# Side-chain replacements in an antibody Fv against an Ada metal-binding domain

## The starting design and its pose

The starting design is an antibody Fv modelled against a bacterial Ada DNA repair metal-binding domain-containing protein, of which the sequence may represent a single domain. Nothing here is measured: all structures and effects on binding are computed.

Target: MWQHIDIEQSDLRQKLKRGEIRFAGNRQLKIYGTLTCHSGKRMMKTNRVFFTDESEALMQGYRPCGHCMKTAYKKWKNAII

Starting design: VH: EVQLVQSGAEVKKPGASVKVSCKASGYNDDFDPAHWVRQAPGQGLEWMGRILIILGHINYAQKFQGRVTMTRDTSISTAYMELSRLRSDDTAVYYCARDDLEYWGQGTLVTVSS VL: QSVLTQPPSVSEAPRQRVTISCSGSSSSFEDSFVHWYQQLPGKAPKLLIYYNKYRAAGVSDRFSGSKSGTSASLAISGLQSEDEADYYCAAADSDNNEDVFGGGTKLTVL

Numbering is sequential along each chain. The prefixes H: and L: mark heavy- and light-chain residues, and target residues have no prefix.

CDR-H1 meets Gln9 and Lys45 and rests against Leu35, Arg48 and Phe50. CDR-H2 covers Leu12, Arg13 and Thr36, while CDR-H3 reaches Arg42 and Met43. The light chain touches Leu29, Ile31, His67 and Lys70, and both chains converge on His38. Each candidate is made from, and compared with, the best design so far.

## H:Asp30Ser/H:Asp100Ile

H:Asp30 in CDR-H1 hydrogen-bonds to Gln9. H:Asp100 in CDR-H3 bonds to the Arg42 backbone and lies against Met43. The variant behaves in the model as a severely compromised binder. It has no reliable pose, and removing acids from beside a basic surface may be the cause.

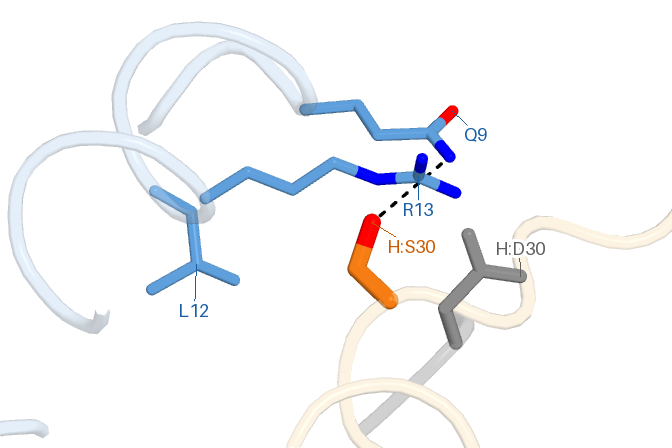
H:Asp30Ser near Gln9, Leu12 and Arg13, with the old side chain gray, the new one orange and target residues blue. Throughout, dashed lines are the polar contacts of just the one model drawn; the description keeps to bonds found in a majority of the models.

## H:Leu52Asp/H:Asp99Val

H:Leu52 in CDR-H2 rests on Thr36, while H:Asp99 in CDR-H3 has no persistent contact. The predicted verdict is reduced binding. The new aspartate pairs with Lys41 and the valine grazes Lys45, but L:Asp95 loses its salt bridge to Lys70. The new ion pair may not repay the lost nonpolar packing.

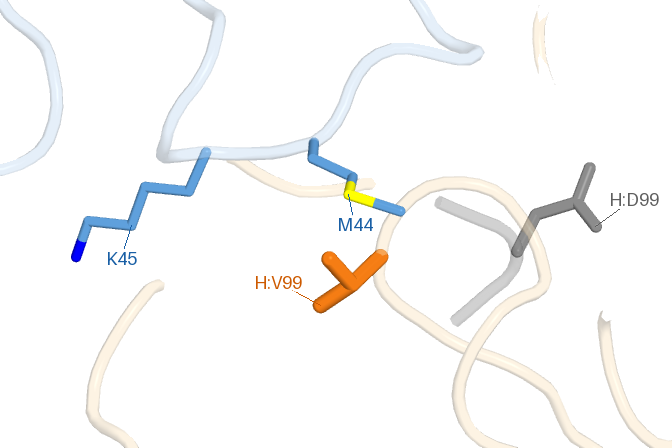
H:Asp99Val near Met44 and Lys45, with the old binder superposed on the new pose.

## H:Asp99Gly/L:Ser28Ala

H:Asp99 is replaced together with L:Ser28, which brushes His67 from CDR-L1. This variant is predicted to bind about as well as the starting design and is not kept. Glycine makes no lasting contact and alanine still brushes His67, suggesting that neither original side chain contributes much.

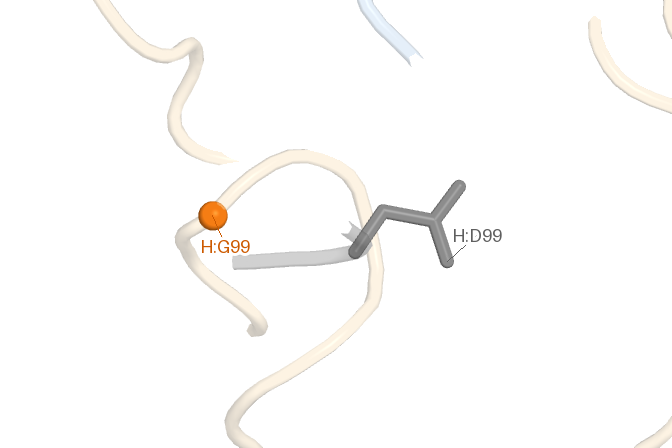
H:Asp99Gly, with the old binder superposed on the new pose and no target residue close enough to draw.

## L:Tyr50Phe

The framework residue L:Tyr50 lightly touches Gln28 and Met44. Binding is modelled without its hydroxyl, and the result is a loss relative to the starting design. Phenylalanine settles against Met44, while H:Ile54 leaves Leu12. The contacts offer no clear explanation.

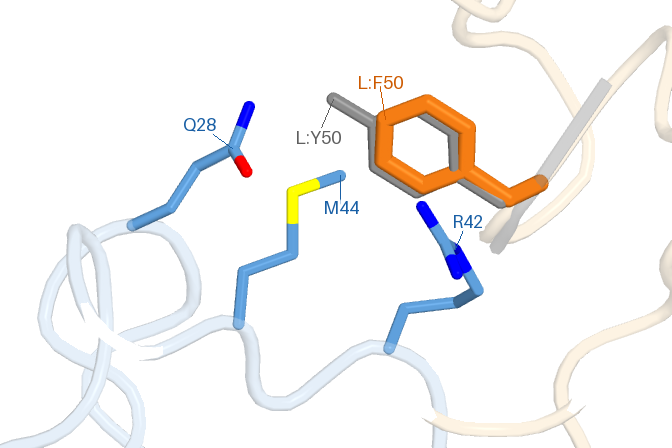
L:Tyr50Phe near Gln28, Arg42 and Met44.

## H:Pro33Gly

H:Pro33 in CDR-H1 has no regular contact with the target. If it becomes glycine, the Fv is expected to bind far less strongly. No dependable pose emerges. Proline restricts the backbone, so it may hold the loop in shape for neighbouring H:Phe31.

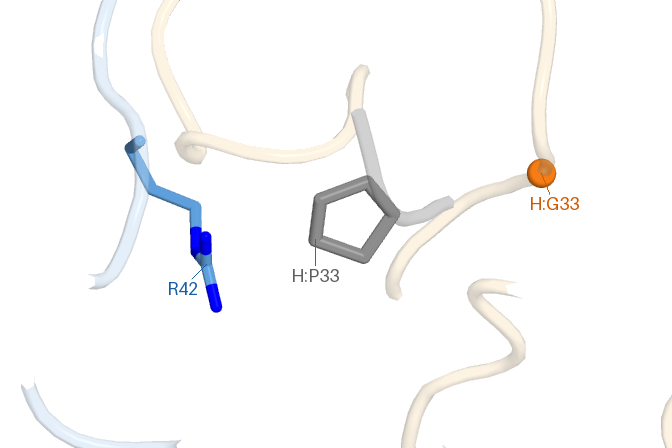
H:Pro33Gly near Arg42, with the variant superposed on the earlier pose.

## H:Asp30Ser/L:Phe33Arg

H:Asp30 bonds to Gln9, and L:Phe33 in CDR-L1 covers Leu29 and Ile31. When both replacements are introduced, predicted binding declines sharply. The model cannot place the Fv with confidence. Arginine probably suits that hydrophobic patch poorly, although H:Asp30Ser could also be responsible.

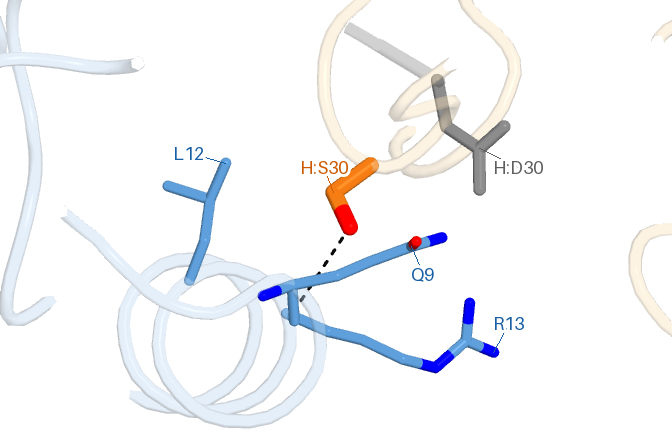
H:Asp30Ser near Gln9, Leu12 and Arg13.

## H:Asp99Glu/L:Ser94Gly

H:Asp99 has no stable partner, whereas L:Ser94 in CDR-L3 hydrogen-bonds to His67. The variant behaves computationally as an improved binder and becomes the best design so far.

The longer glutamate just reaches Met44 and Lys45, and the glycine backbone bonds to Lys70. New salt bridges join L:Glu30 to Lys77 and L:Asp31 to Arg63. Glycine may let the light chain settle closer, but the two replacements cannot be credited separately.

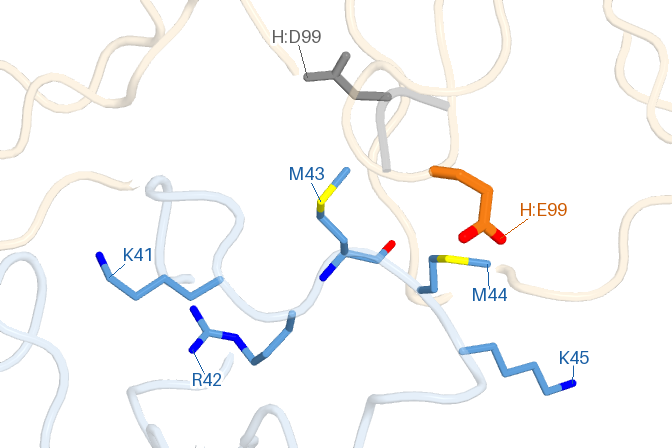
H:Asp99Glu near Lys41, Arg42, Met43, Met44 and Lys45.

## H:Phe31Asp/L:His35Tyr

H:Phe31 sits against Leu35, Arg48 and Phe50, while L:His35 in CDR-L1 has no sustained contact. The computed verdict is greatly reduced binding. Aspartate turns to His4, Gln9 and Lys45, and tyrosine leans on Arg42. These largely polar contacts seem a poor substitute for an aromatic ring on Leu35 and Phe50.

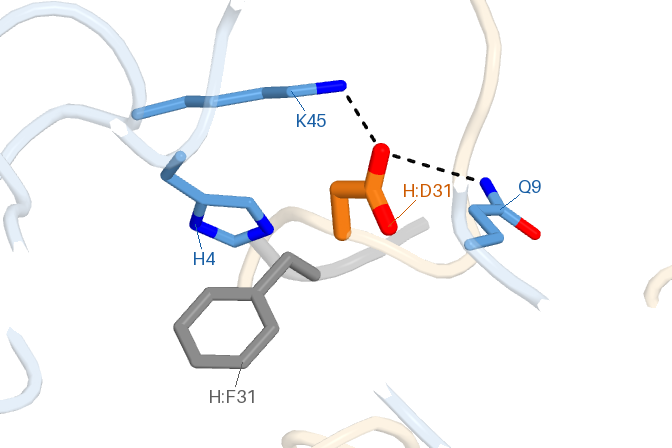
H:Phe31Asp near His4, Gln9 and Lys45, with the old binder superposed on the new pose.

## H:Asp29Asn/H:Asp30Leu

These CDR-H1 aspartates now form salt bridges, H:Asp29 with Arg48 and H:Asp30 with Arg13. The variant is a weaker predicted binder than the best design so far. Asparagine only skims Arg48, and leucine rests on Gln9. Neither can pair with arginine by charge, which plausibly explains the loss.

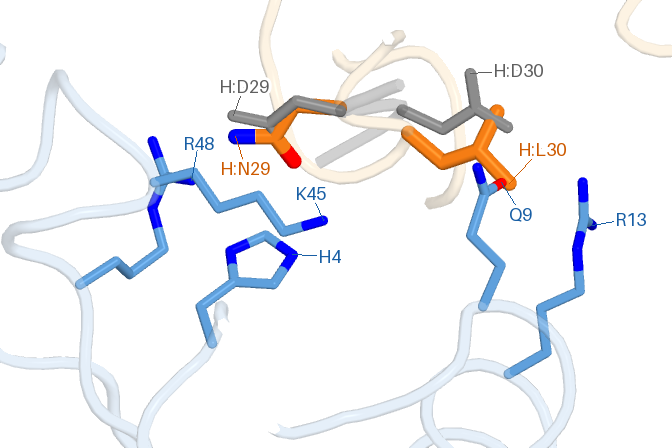
H:Asp29Asn/H:Asp30Leu near His4, Gln9, Arg13, Lys45 and Arg48.

## H:Phe31Arg/H:His57Asn

H:Phe31 occupies its patch by Leu35 and Phe50, and H:His57 in CDR-H2 lies on Thr36. Modelling the two replacements gives a large loss of binding. The pose is unresolved. Arginine would bring positive charge beside Arg48 and remove the aromatic packing, though the asparagine's share is unknown.

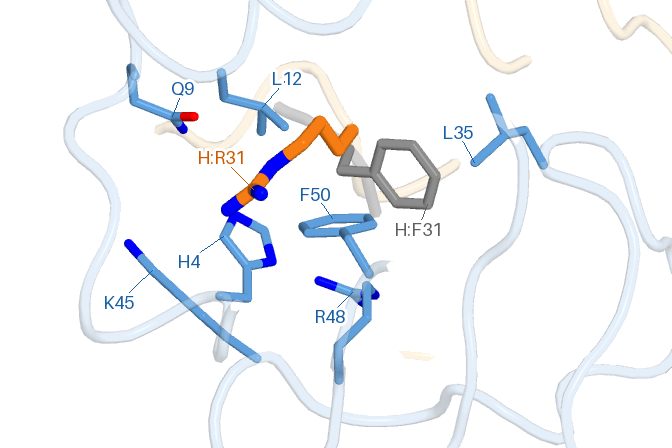
H:Phe31Arg near Leu35, Lys45, Arg48 and Phe50, with the variant superposed on the earlier pose.

## H:Asp32Ser

H:Asp32 in CDR-H1 makes only glancing contact with Arg48. With serine here, the Fv is expected to bind more strongly, and this replacement is carried forward.

Serine touches Arg48 just as lightly, but H:Glu99 now forms a salt bridge with it. L:Tyr50 also packs against Met44, while H:Ile54 leaves Leu12 and Leu16. Removing a poorly engaged acid may ease the crowding of negative charge around Arg48.

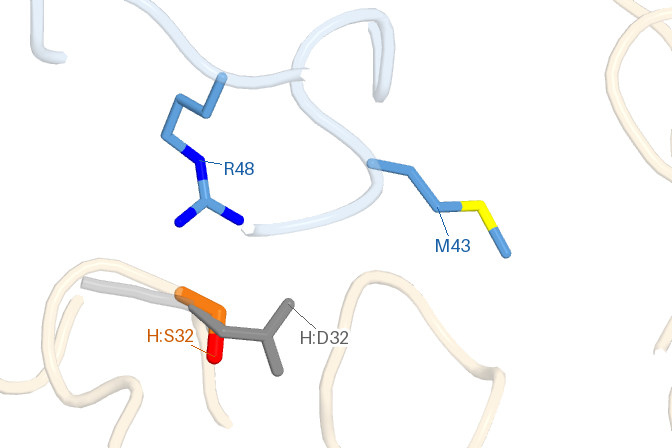
H:Asp32Ser near Met43 and Arg48.

## H:Asp100Ser/L:Glu30Lys

H:Asp100 now lies against Gly40, and L:Glu30 in CDR-L1 pairs with Lys77. When both are replaced, modelled binding falls steeply. Serine bonds to the Arg42 backbone, but lysine finds no partner, and the H:Glu99–Arg48 and L:Asp31–Lys41 salt bridges disappear. A more positive Fv probably complements this basic surface less well.

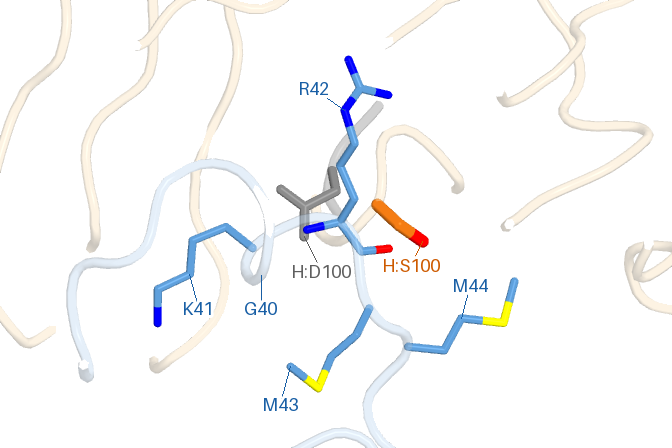
H:Asp100Ser near Gly40, Lys41, Arg42, Met43 and Met44.

## H:Phe31Arg/L:Asp31Asn

The H:Phe31 patch now includes Ala24. In CDR-L1, L:Asp31 pairs with Lys41 and Arg63 and touches Gly66, His67 and Tyr73. The variant behaves in prediction as a badly compromised binder. It yields no trustworthy pose, perhaps because each chain loses an anchor, one aromatic and one charged.

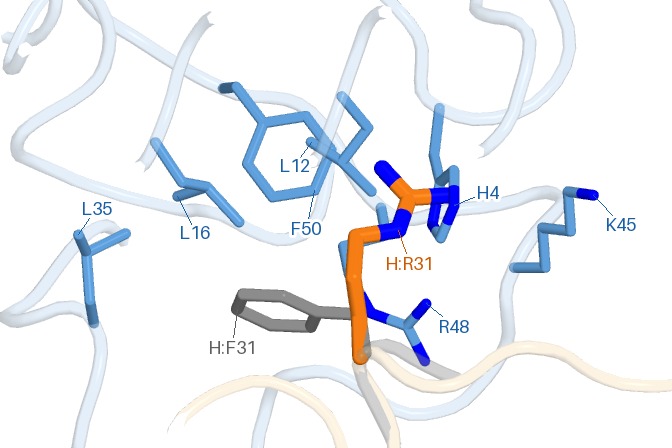
H:Phe31Arg near Leu16, Leu35, Arg48 and Phe50, with the variant superposed on the earlier pose.

## H:Pro33Trp

H:Pro33 still has no lasting target contact. The predicted verdict on tryptophan here is much reduced binding. Its ring reaches Thr36, but H:Leu52 loses that contact and H:Asp29 loses its salt bridge to Arg48. Since both glycine and tryptophan do poorly, proline's likely role is to shape the loop.

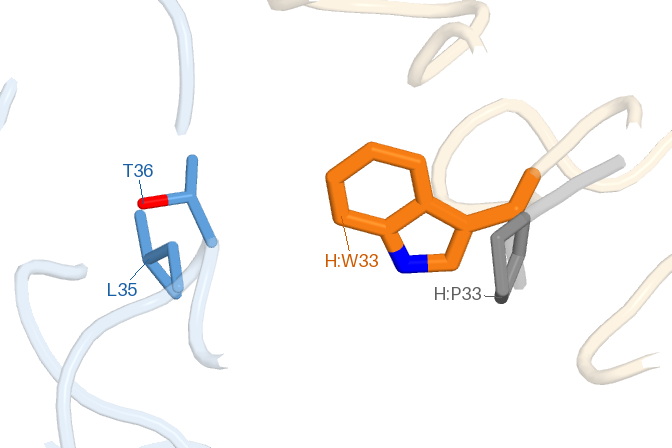
H:Pro33Trp near Leu35 and Thr36.

## H:Asp29Gln/L:Glu98Tyr

H:Asp29 rests on Lys45 and pairs with Arg48, while L:Glu98 in CDR-L3 bonds to His38 through its backbone. This variant is computed to be a far weaker binder than the best design so far. The Lys45 and His38 contacts survive, but the Arg48 salt bridge does not, and light-chain bonds to His67 and Lys70 are lost. Reduced negative charge is again a plausible cause.

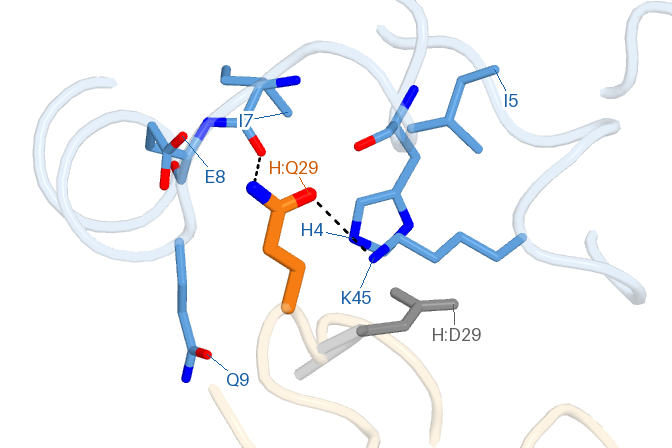
H:Asp29Gln near His4, Glu8, Gln9 and Lys45, with the old binder superposed on the new pose.

## L:Ser28Asp/L:Phe33Ile

The L:Ser28 backbone now bonds to His67, and L:Phe33 spans Leu29, Ile31 and Lys41. The modelled result of replacing both is a large loss of binding. Aspartate gains a salt bridge to Lys70, but isoleucine retains only Lys41, and L:Asp31 loses His67 and Tyr73. Added negative charge apparently cannot offset an uncovered hydrophobic patch and a disturbed loop.

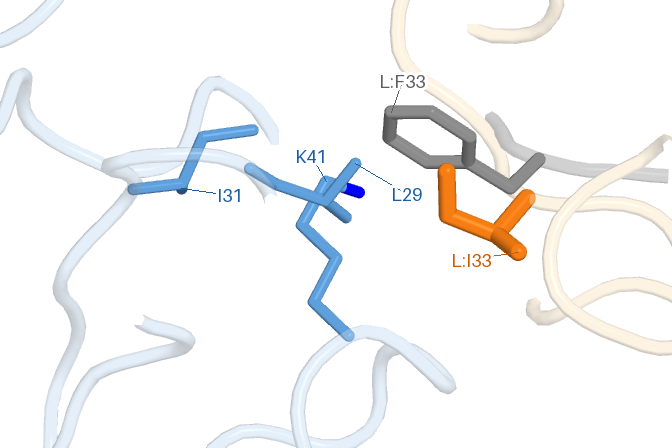
L:Phe33Ile near Leu29, Ile31 and Lys41.

## H:Leu101Ala/L:Tyr51His

H:Leu101 in CDR-H3 has no consistent contact. L:Tyr51 in CDR-L2 packs against Leu29, Lys41 and Met43 and hydrogen-bonds to Asn26 and the Gly40 and Met43 backbones. With both replacements, the Fv is predicted to bind more strongly, and they are kept.

Histidine preserves the packing and the Gly40 bond but gives up the other bonds, and alanine remains out of contact. H:Glu99 also loses its salt bridge to Arg48. The contacts do not explain the gain, and neither replacement is tested alone.

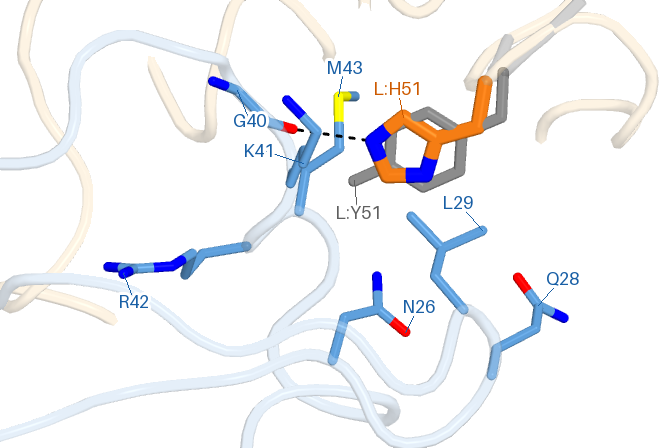
L:Tyr51His near Asn26, Leu29, Gly40, Lys41 and Met43.

## The final design and the target's preferences

The best design overall carries H:Asp32Ser/H:Asp99Glu/H:Leu101Ala/L:Tyr51His/L:Ser94Gly. It is predicted to bind far better than the starting design, with a confidently modelled interface.

Final design: VH: EVQLVQSGAEVKKPGASVKVSCKASGYNDDFSPAHWVRQAPGQGLEWMGRILIILGHINYAQKFQGRVTMTRDTSISTAYMELSRLRSDDTAVYYCAREDAEYWGQGTLVTVSS VL: QSVLTQPPSVSEAPRQRVTISCSGSSSSFEDSFVHWYQQLPGKAPKLLIYHNKYRAAGVSDRFSGSKSGTSASLAISGLQSEDEADYYCAAADGDNNEDVFGGGTKLTVL

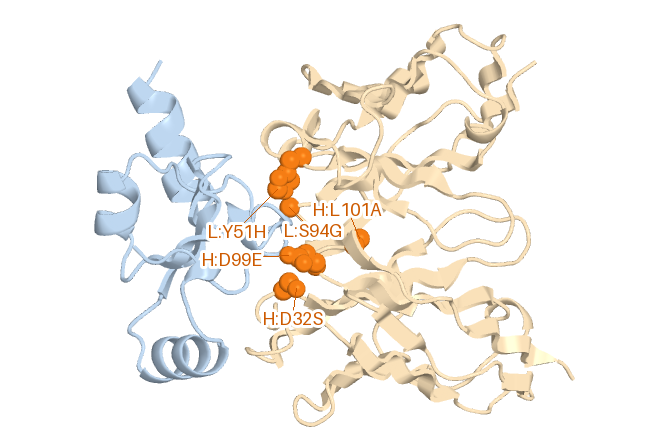
The final complex, with the target pale blue, the binder pale orange and side chains differing from the start shown as orange spheres.

The predictions favor phenylalanine on each hydrophobic patch: H:Phe31 on Ala24, Leu35 and Phe50, and L:Phe33 on Leu29 and Ile31. Around these they favor acids with definite basic partners, namely H:Asp29 with Arg48, H:Asp30 with Arg13, L:Glu30 with Lys77, and L:Asp31 with Lys41 and Arg63. H:Asp100 also appears worth keeping. Most of these preferences are inferred from paired replacements. His38 stays held by H:Trp47, H:Arg50 and the CDR-L3 backbone, while CDR-H2 covers Leu35 and Thr36.

The favored designs have small residues at H:32, H:101 and L:94, glutamate at H:99 and a histidine ring at L:51, although only H:Ser32 is shown to help on its own. The predictions argue against replacing H:Pro33, removing the L:Tyr50 hydroxyl, neutralizing paired acids, adding positive charge, or trading hydrophobic packing for a new salt bridge.